# Substitutions in a nanobody designed against an Enterobacter fimbrial protein

The target is a fimbrial protein from Enterobacter quasiroggenkampii.

Target sequence: MASSCEVDTGSEDQKVKIGTFSGKDFPSVGSTSSFKAMNINLSKCYGKLTTVQVKFSGMVDADNPALLAITDTGVDGTLASGVGVELLDNSGKSIAFNSGIPQTLELDEGNNTLSFLLRYKSTRFPVMPGEASAVMYFDLTYQ

Starting nanobody binder, numbered sequentially along the chain: DVQLQASGGGSVQAGGSLRLSCVASQNIFRFYVVGWYRQVPGSQRERVALIVLETINYAGSVEGRFTISRDNAKNSIYLQMNNLKPEDSAVYYCRAVNDGNYWGQGTQVTVSS

Here is the predicted structure of the unmutated complex.
């Protein structure tokens, strides 16, 4: 039985950019940026599915493994340092990477949007601005 | 401390409309998730409609019939419920999330066939 959804093309990119930031936005370790939405769009959710379990993985920050590490994208500019990317659920609770513990979300027939929140969080002081992208992966298990 | 007060519930015939309101004790623009949930006795509380930053999510069972909105000037979150069905009968709770996670007391909606 092919009980699953299609992951929309717009959700295939897992490269994360939250926006620009200033070192003044991070006056101490643990300071956070504004939130940015991160959505996973699913379509054709048929076969009496009621929930999906989502697991997130990626390279985590060396100083705070709860955060996704900023990825070096090559020689196009100076890489930001002293920040990682925090992923949160809709209750404002931090989501662990590489933990094997799923997030369980409700599914409706047809189209679904799984909504999460992202922000930068500082891991060192001072934060050095620069290119700030991260890569995350997700695995879906339908139920 | 933030308090949410839901109102606007009541009894209505199937096909009718109700508008729920939820008033917050503080500015709601500070909340990055706001929305409505509902619960029937013996079941878990289920999502009805959420505003996650700029993204609106509806449960499939209410999409096209319900409209969530917020009015930051009035510190209020609304749920316009049209074409109501008996299966929409529940206690409706508003929710707001920032550093804290806050719930209203609930307002009863009863839809008779």
């Amino acid at each position: 039985m092919a009980s699953s959804c299609e992951v929309d093309t717009g959700s295939e990119d897992q490269k994360v950019k939250i926006g620009t930031f200033s070192g003044k936005d991070f006056p101490s370790v643990g300071s956070t940026s504004s939130f940015k939405a991160m959505n996973i769009n699913l379509s054709k959710c048929y076969g009496k599915l009621t929930t999906v379990q989502v697991k997130f993985s990626g390279m985590v920050d060396a100083d705070n493994p709860a955060l996704l590490a900023i990825t070096d994208t090559g020689v196009d500019g100076t890489l930001a340092s002293g920040v990682g990317v925090e992923l949160l659920d809709n209750s404002g609770k931090s989501i662990a990477f590489n933990s094997g513990i799923p997030q369980t979300l409700e599914l409706d027939e047809g189209n679904n949007t799984l909504s999460f929140l992202l922000r930068y969080k500082s891991t060192r002081f001072p934060v050095m601005p620069g290119e700030a992208s991260a890569v995350m992966y997700f695995d879906l298990t339908y139920q | 401390d933030v308090q949410l007060q839901a109102s606007g519930g009541g009894s209505v015939q199937a096909g009718g409309s109700l508008r729920l309101s939820c008033v917050a004790s503080q500015n709601i623009f500070r909340f990055y998730v706001v929305g409505w949930y509902r619960q029937v006795p013996g079941s878990q509380r289920e999502r009805v409609a959420l505003i996650v930053l700029e993204t609106i999510n509806y449960a499939g069972s209410v999409e096209g019939r319900f409209t969530i909105s917020r009015d930051n000037a009035k510190n209020s979150i609304y749920l316009q419920m049209n074409n109501l069905k008996p299966e929409d009968s529940a206690v409706y709770y508003c929710r707001a999330v920032n550093d804290g996670n806050y719930w209203g007391q609930g307002t009863q909606v009863t839809v008779s066939s």

All structures and binding effects described here are predicted by computation, and none has been measured in the laboratory.

## CDR3 and the CDR2 face

Trial 1 makes A59Q+N101V. Binder Ala59 in CDR2 grazes target Asp108, and Asn101 in CDR3 grazes target Ser91. Predicted affinity increases greatly over the starting design, and this variant becomes the running best. Gln59 remains marginal, whereas Val101 packs against Ser91 and binder Arg95 gains a hydrogen bond to the target's Asn90 backbone. A closer fit to this loop may explain the gain, though the substitutions are not separated here.

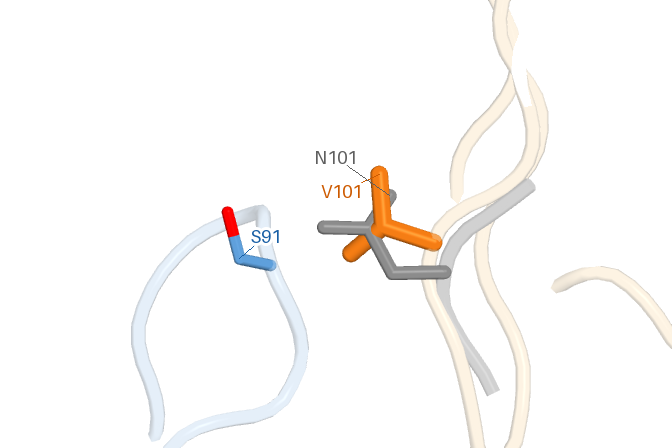
N101V beside target Ser91, with the old side chain gray, the new one orange and target residues blue. The close-ups each come from a single predicted structure, whose polar contacts are dashed; the description keeps to bonds found in a majority of the models.

Trial 2 evaluates V52L, where the CDR2 valine rests on target Ser115 and Leu117. The result is predicted to be a much looser binder than the running best. Leucine keeps Leu117 and reaches target Asn90 but loses Ser115, suggesting that the longer side chain sits poorly in these surroundings.

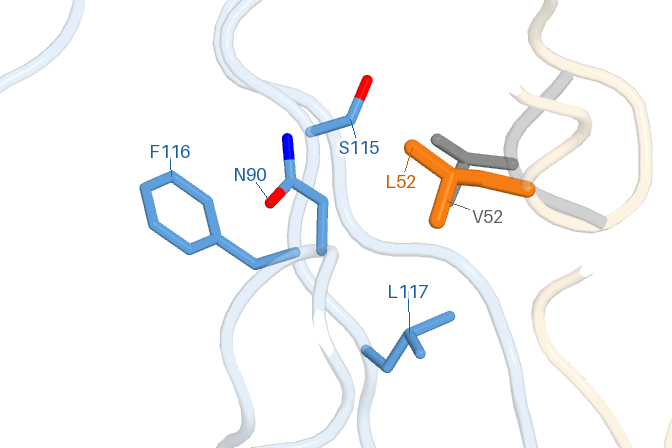
V52L with target Asn90, Ser115 and Leu117.

Trial 3 makes N57R, replacing a CDR2 asparagine that hydrogen-bonds to the backbone of target Thr113. In this model, the binder appears much worse at binding. Arginine packs on Thr113 and hydrogen-bonds to target Asn112 and the Glu106 and Thr113 backbones. These added contacts do not explain the loss, although confining a long, charged side chain may be costly.

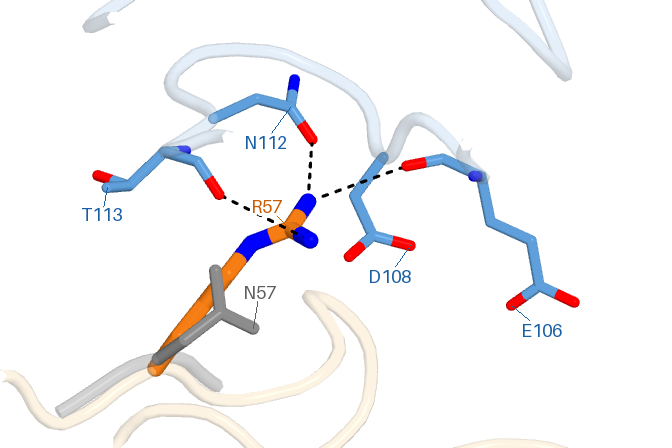
N57R with target Glu106, Asn112 and Thr113.

Trial 4 combines T55V+N57H in CDR2, where Thr55 hydrogen-bonds to target Asn39 and Asn57 to the Thr113 backbone. Predicted affinity decreases sharply relative to the running best. Valine, lacking a hydroxyl, only skims Asn39, Thr113 and Ser115, while histidine packs on the latter two and hydrogen-bonds to Ser115. The lost Asn39 bond or the bulkier ring could be responsible.

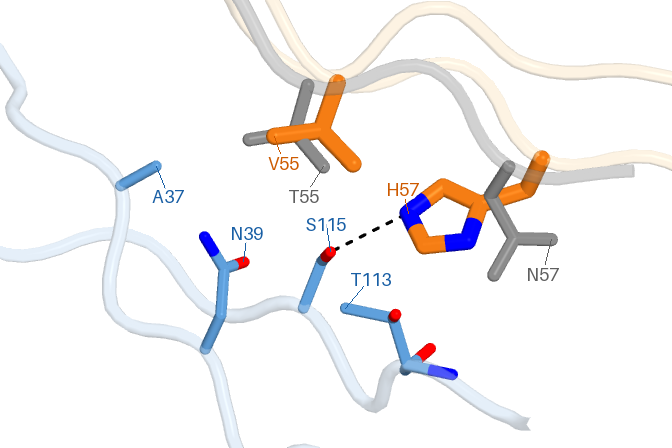
T55V+N57H with target Asn39, Thr113 and Ser115.

## Contacts with target Asn90 and Asn39

Trial 5 evaluates F29S+L50E. Binder Phe29 in CDR1 has no steady target contact, and Leu50 in CDR2 just reaches target Asn90. The variant is a tighter predicted binder and becomes the running best. Ser29 also lacks steady contact, but Glu50 packs against Asn90 and hydrogen-bonds to it, while framework Arg47 loses its salt bridge to target Asp108. A carboxylate suits the asparagine amide and plausibly supplies the gain, though a contribution from Ser29 cannot be excluded.

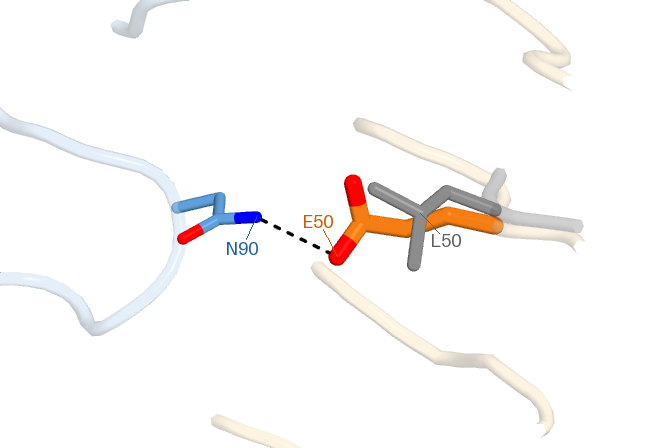
L50E with target Asn90.

Trial 6 makes E50N+T55M. Binder Glu50 and Thr55 pack against and hydrogen-bond to target Asn90 and Asn39, respectively. The modelled binder is left far worse at binding. The shorter Asn50 hardly reaches Asn90, and Met55 packs on Asn39 without bonding to it. Either lost hydrogen bond could account for the decline.

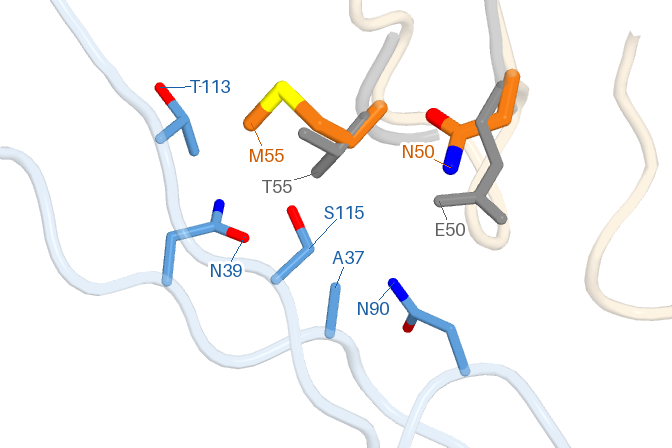
E50N+T55M with target Asn39 and Asn90.

## The patch around target Phe35 and Leu117

Trial 7 introduces L53F+V101A. Binder Leu53 in CDR2 lies against target Phe35, Lys36, Ala37 and Leu117, and Val101 against Ser91. Computed affinity falls far below that of the running best. The binder cannot be placed with confidence, so new contacts are unknown. Phenylalanine may crowd the patch, or alanine may be too small to cover Ser91.

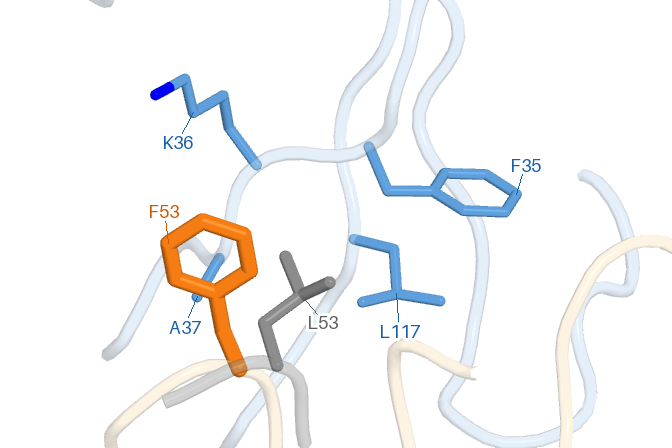
L53F with target Phe35, Lys36, Ala37 and Leu117.

Trial 8 evaluates Y32R+T55N. Binder Tyr32 in CDR1 packs against target Phe35, Gly92 and Leu117, while Thr55 contacts and hydrogen-bonds to Asn39. A much looser binder is predicted, with no reliable binding geometry. Placing a charge on this largely nonpolar patch is a plausible cause, but the change at position 55 may also matter.

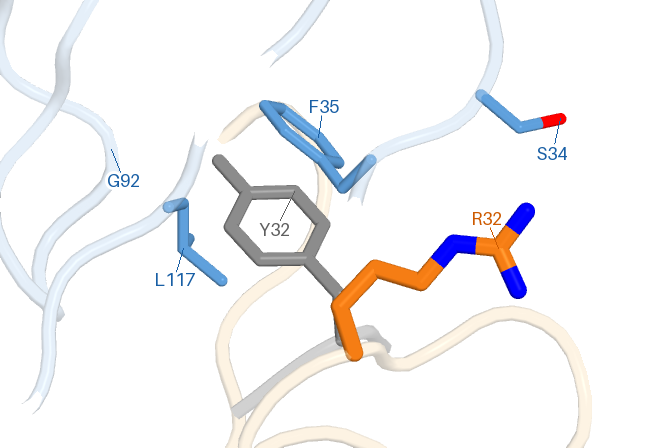
Y32R with target Phe35, Gly92 and Leu117.

## The interface rim

Trial 9 makes R30D+Q59A. Binder Arg30 in CDR1 has no stable contact with the target, and Gln59 brushes target Asp108. In this model, binding appears about as good as before, and the running best is retained. Asp30 likewise makes no lasting contact, and Ala59 still brushes Asp108, consistent with both being peripheral.

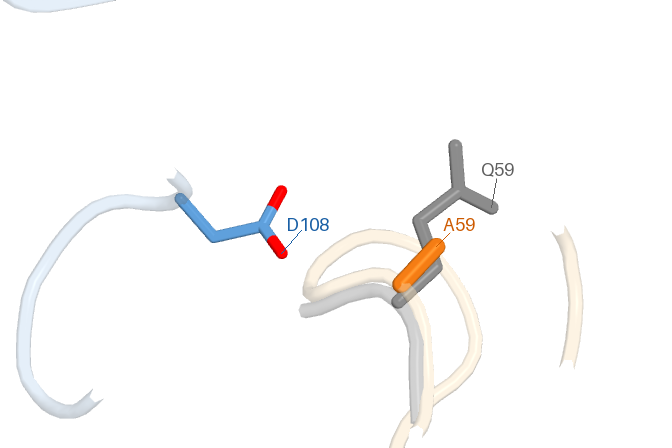
Q59A with target Asp108.

Trial 10 applies R30D alone, reversing the charge of that non-contacting binder arginine. Predicted affinity is roughly maintained, and the substitution is not kept. Asp30 again stays clear of the target. Together with trial 9, this suggests that Gln59 adds little, making N101V the likelier source of the gain in trial 1.

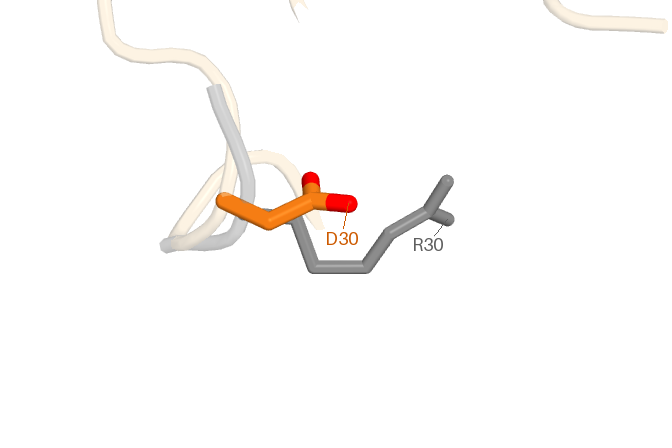
R30D, with no target residue close enough to be drawn.

## The target's Asn90 loop and neighboring strand

Trial 11 evaluates Y58R+R95W. Binder Tyr58 in CDR2 grazes target Asp108, while Arg95 in CDR3 hydrogen-bonds to target Ser91 and the Asn90 backbone. The variant is expected to bind far more loosely than the running best. Arg58 only grazes Asp108, Trp95 scarcely meets Asn90, and binder Glu50 stops packing on Asn90. The rigid indole probably cannot reproduce arginine's bonds to the loop, though its effect is not isolated.

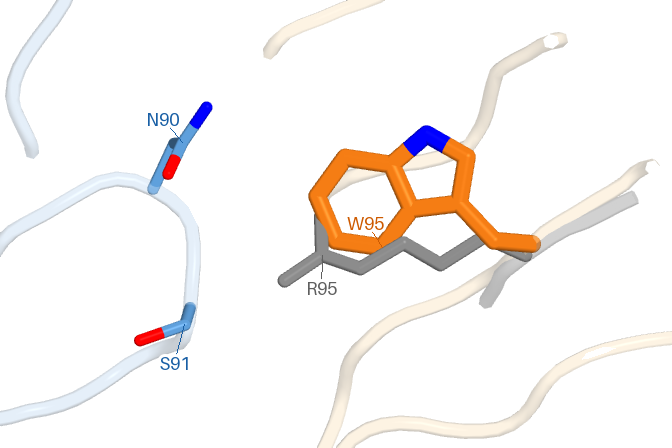
R95W with target Asn90 and Ser91.

Trial 12 makes V52I at the binder valine lying against target Ser115 and Leu117. Modelled binding appears essentially no better or worse, so valine stays. Isoleucine packs only on Leu117, and its similar branched, nonpolar shape may make it an adequate substitute even without Ser115.

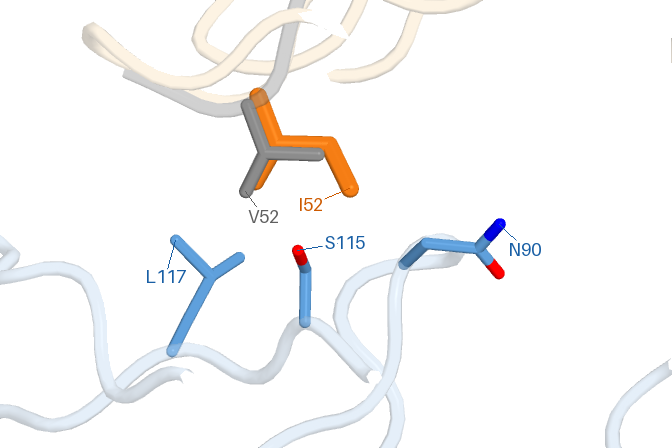
V52I with target Asn90, Ser115 and Leu117.

Trial 13 introduces E50L+T55A, again replacing the binder's hydrogen-bond partners for target Asn90 and Asn39. Predicted affinity decreases steeply against the running best. Leu50 makes only glancing contact with Asn90, as does Ala55 with target Ala37, Asn39 and Ser115. Binder Arg47 regains its salt bridge to Asp108, which apparently cannot offset the lost bonds and packing.

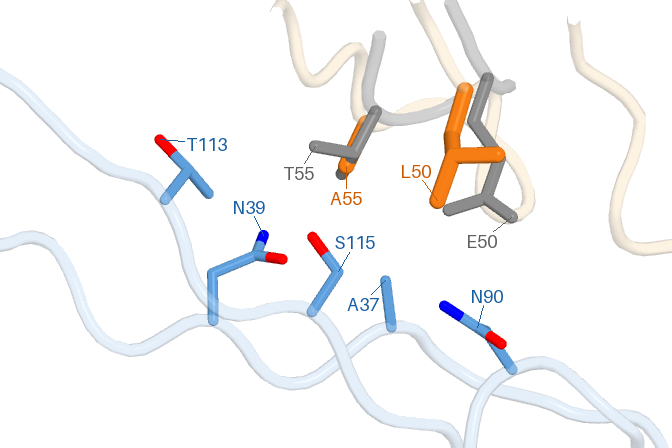
E50L+T55A with target Ala37, Asn39, Asn90 and Ser115.

Trial 14 evaluates V97L, where the CDR3 valine sits against target Ser91. The result is a looser predicted binder than the running best. Leucine keeps Ser91 and adds target Gly92, so the contacts alone do not explain the decline. The extra length may fit poorly against the loop.

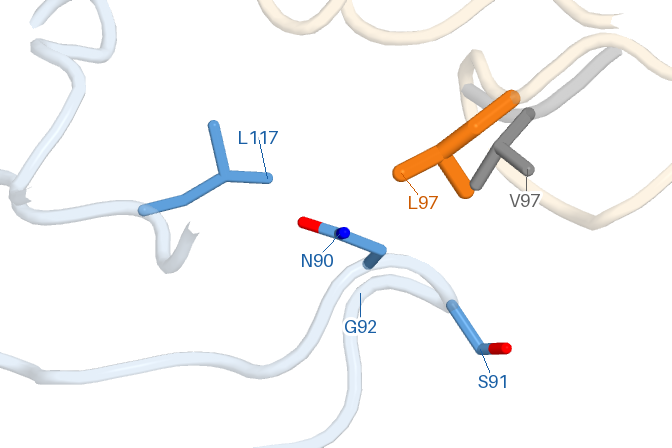
V97L with target Ser91 and Gly92.

Trial 15 revisits V52L, with the binder's valine still resting on target Ser115 and Leu117. In this model, the binder appears better at binding, and it becomes the running best. Leucine retains those contacts and adds target Ala37 and Asn90. The background differs from trial 2 only by F29S+L50E, so nearby Glu50 may allow leucine to settle without giving up Ser115.

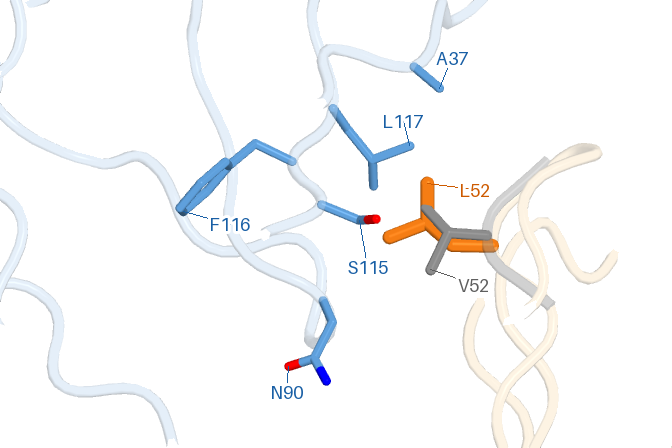
V52L with target Ala37, Asn90, Ser115 and Leu117.

Trial 16 makes L52K+Y58W. Binder Leu52 packs among target Ala37, Asn90, Ser115 and Leu117, and Tyr58 lightly contacts Asp108. Predicted affinity drops greatly relative to the running best, and the binder's placement becomes uncertain. Burying lysine's charge beside Leu117 is a likely penalty, though the bulk of tryptophan may contribute.

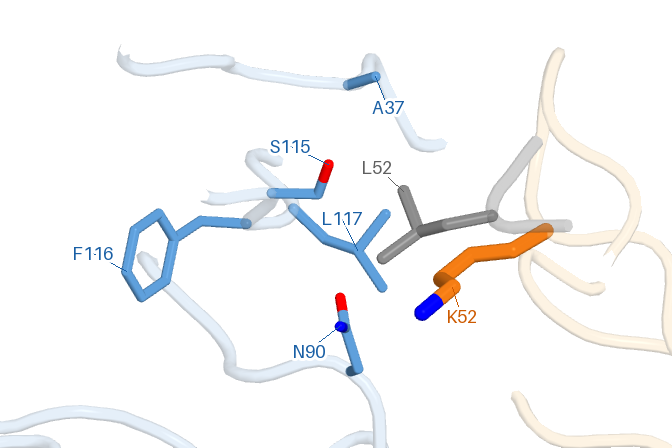
L52K with target Ala37, Asn90, Ser115 and Leu117.

## The resulting interface

The best design overall comes from trial 15 and carries F29S+L50E+V52L+A59Q+N101V. It is predicted to bind far better than the starting design, with a confidently modelled interface.

Final sequence: DVQLQASGGGSVQAGGSLRLSCVASQNISRFYVVGWYRQVPGSQRERVAEILLETINYQGSVEGRFTISRDNAKNSIYLQMNNLKPEDSAVYYCRAVNDGVYWGQGTQVTVSS

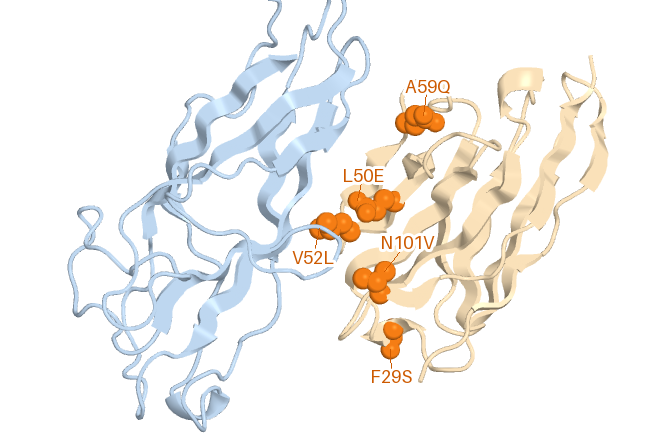
The final complex, with the target pale blue, the binder pale orange and side chains that differ from the start as orange spheres.

The predictions favor nonpolar packing around target Phe35, Ala37 and Leu117, supplied by binder Tyr32, Leu52 and Leu53. Leucine at position 52 is favored only in the background containing Ser29 and Glu50. At the target's Asn90–Ser91 loop, they favor Glu50 and Arg95 as hydrogen-bond partners, flanked by compact valines at 97 and 101 and the untested Val33. Small polar side chains suit the adjoining strands, with binder Thr55 bonding to target Asn39 and Asn57 to Ser115. Binder positions 30 and 59 appear tolerant.

The predictions disfavor larger side chains at binder positions 57 and 97, even when they add contacts. Variants that put charge at 32 or 52, enlarge 53 while shrinking 101, or remove the hydrogen bonds of 50, 55 or 95 also fare poorly, although that evidence comes from paired substitutions.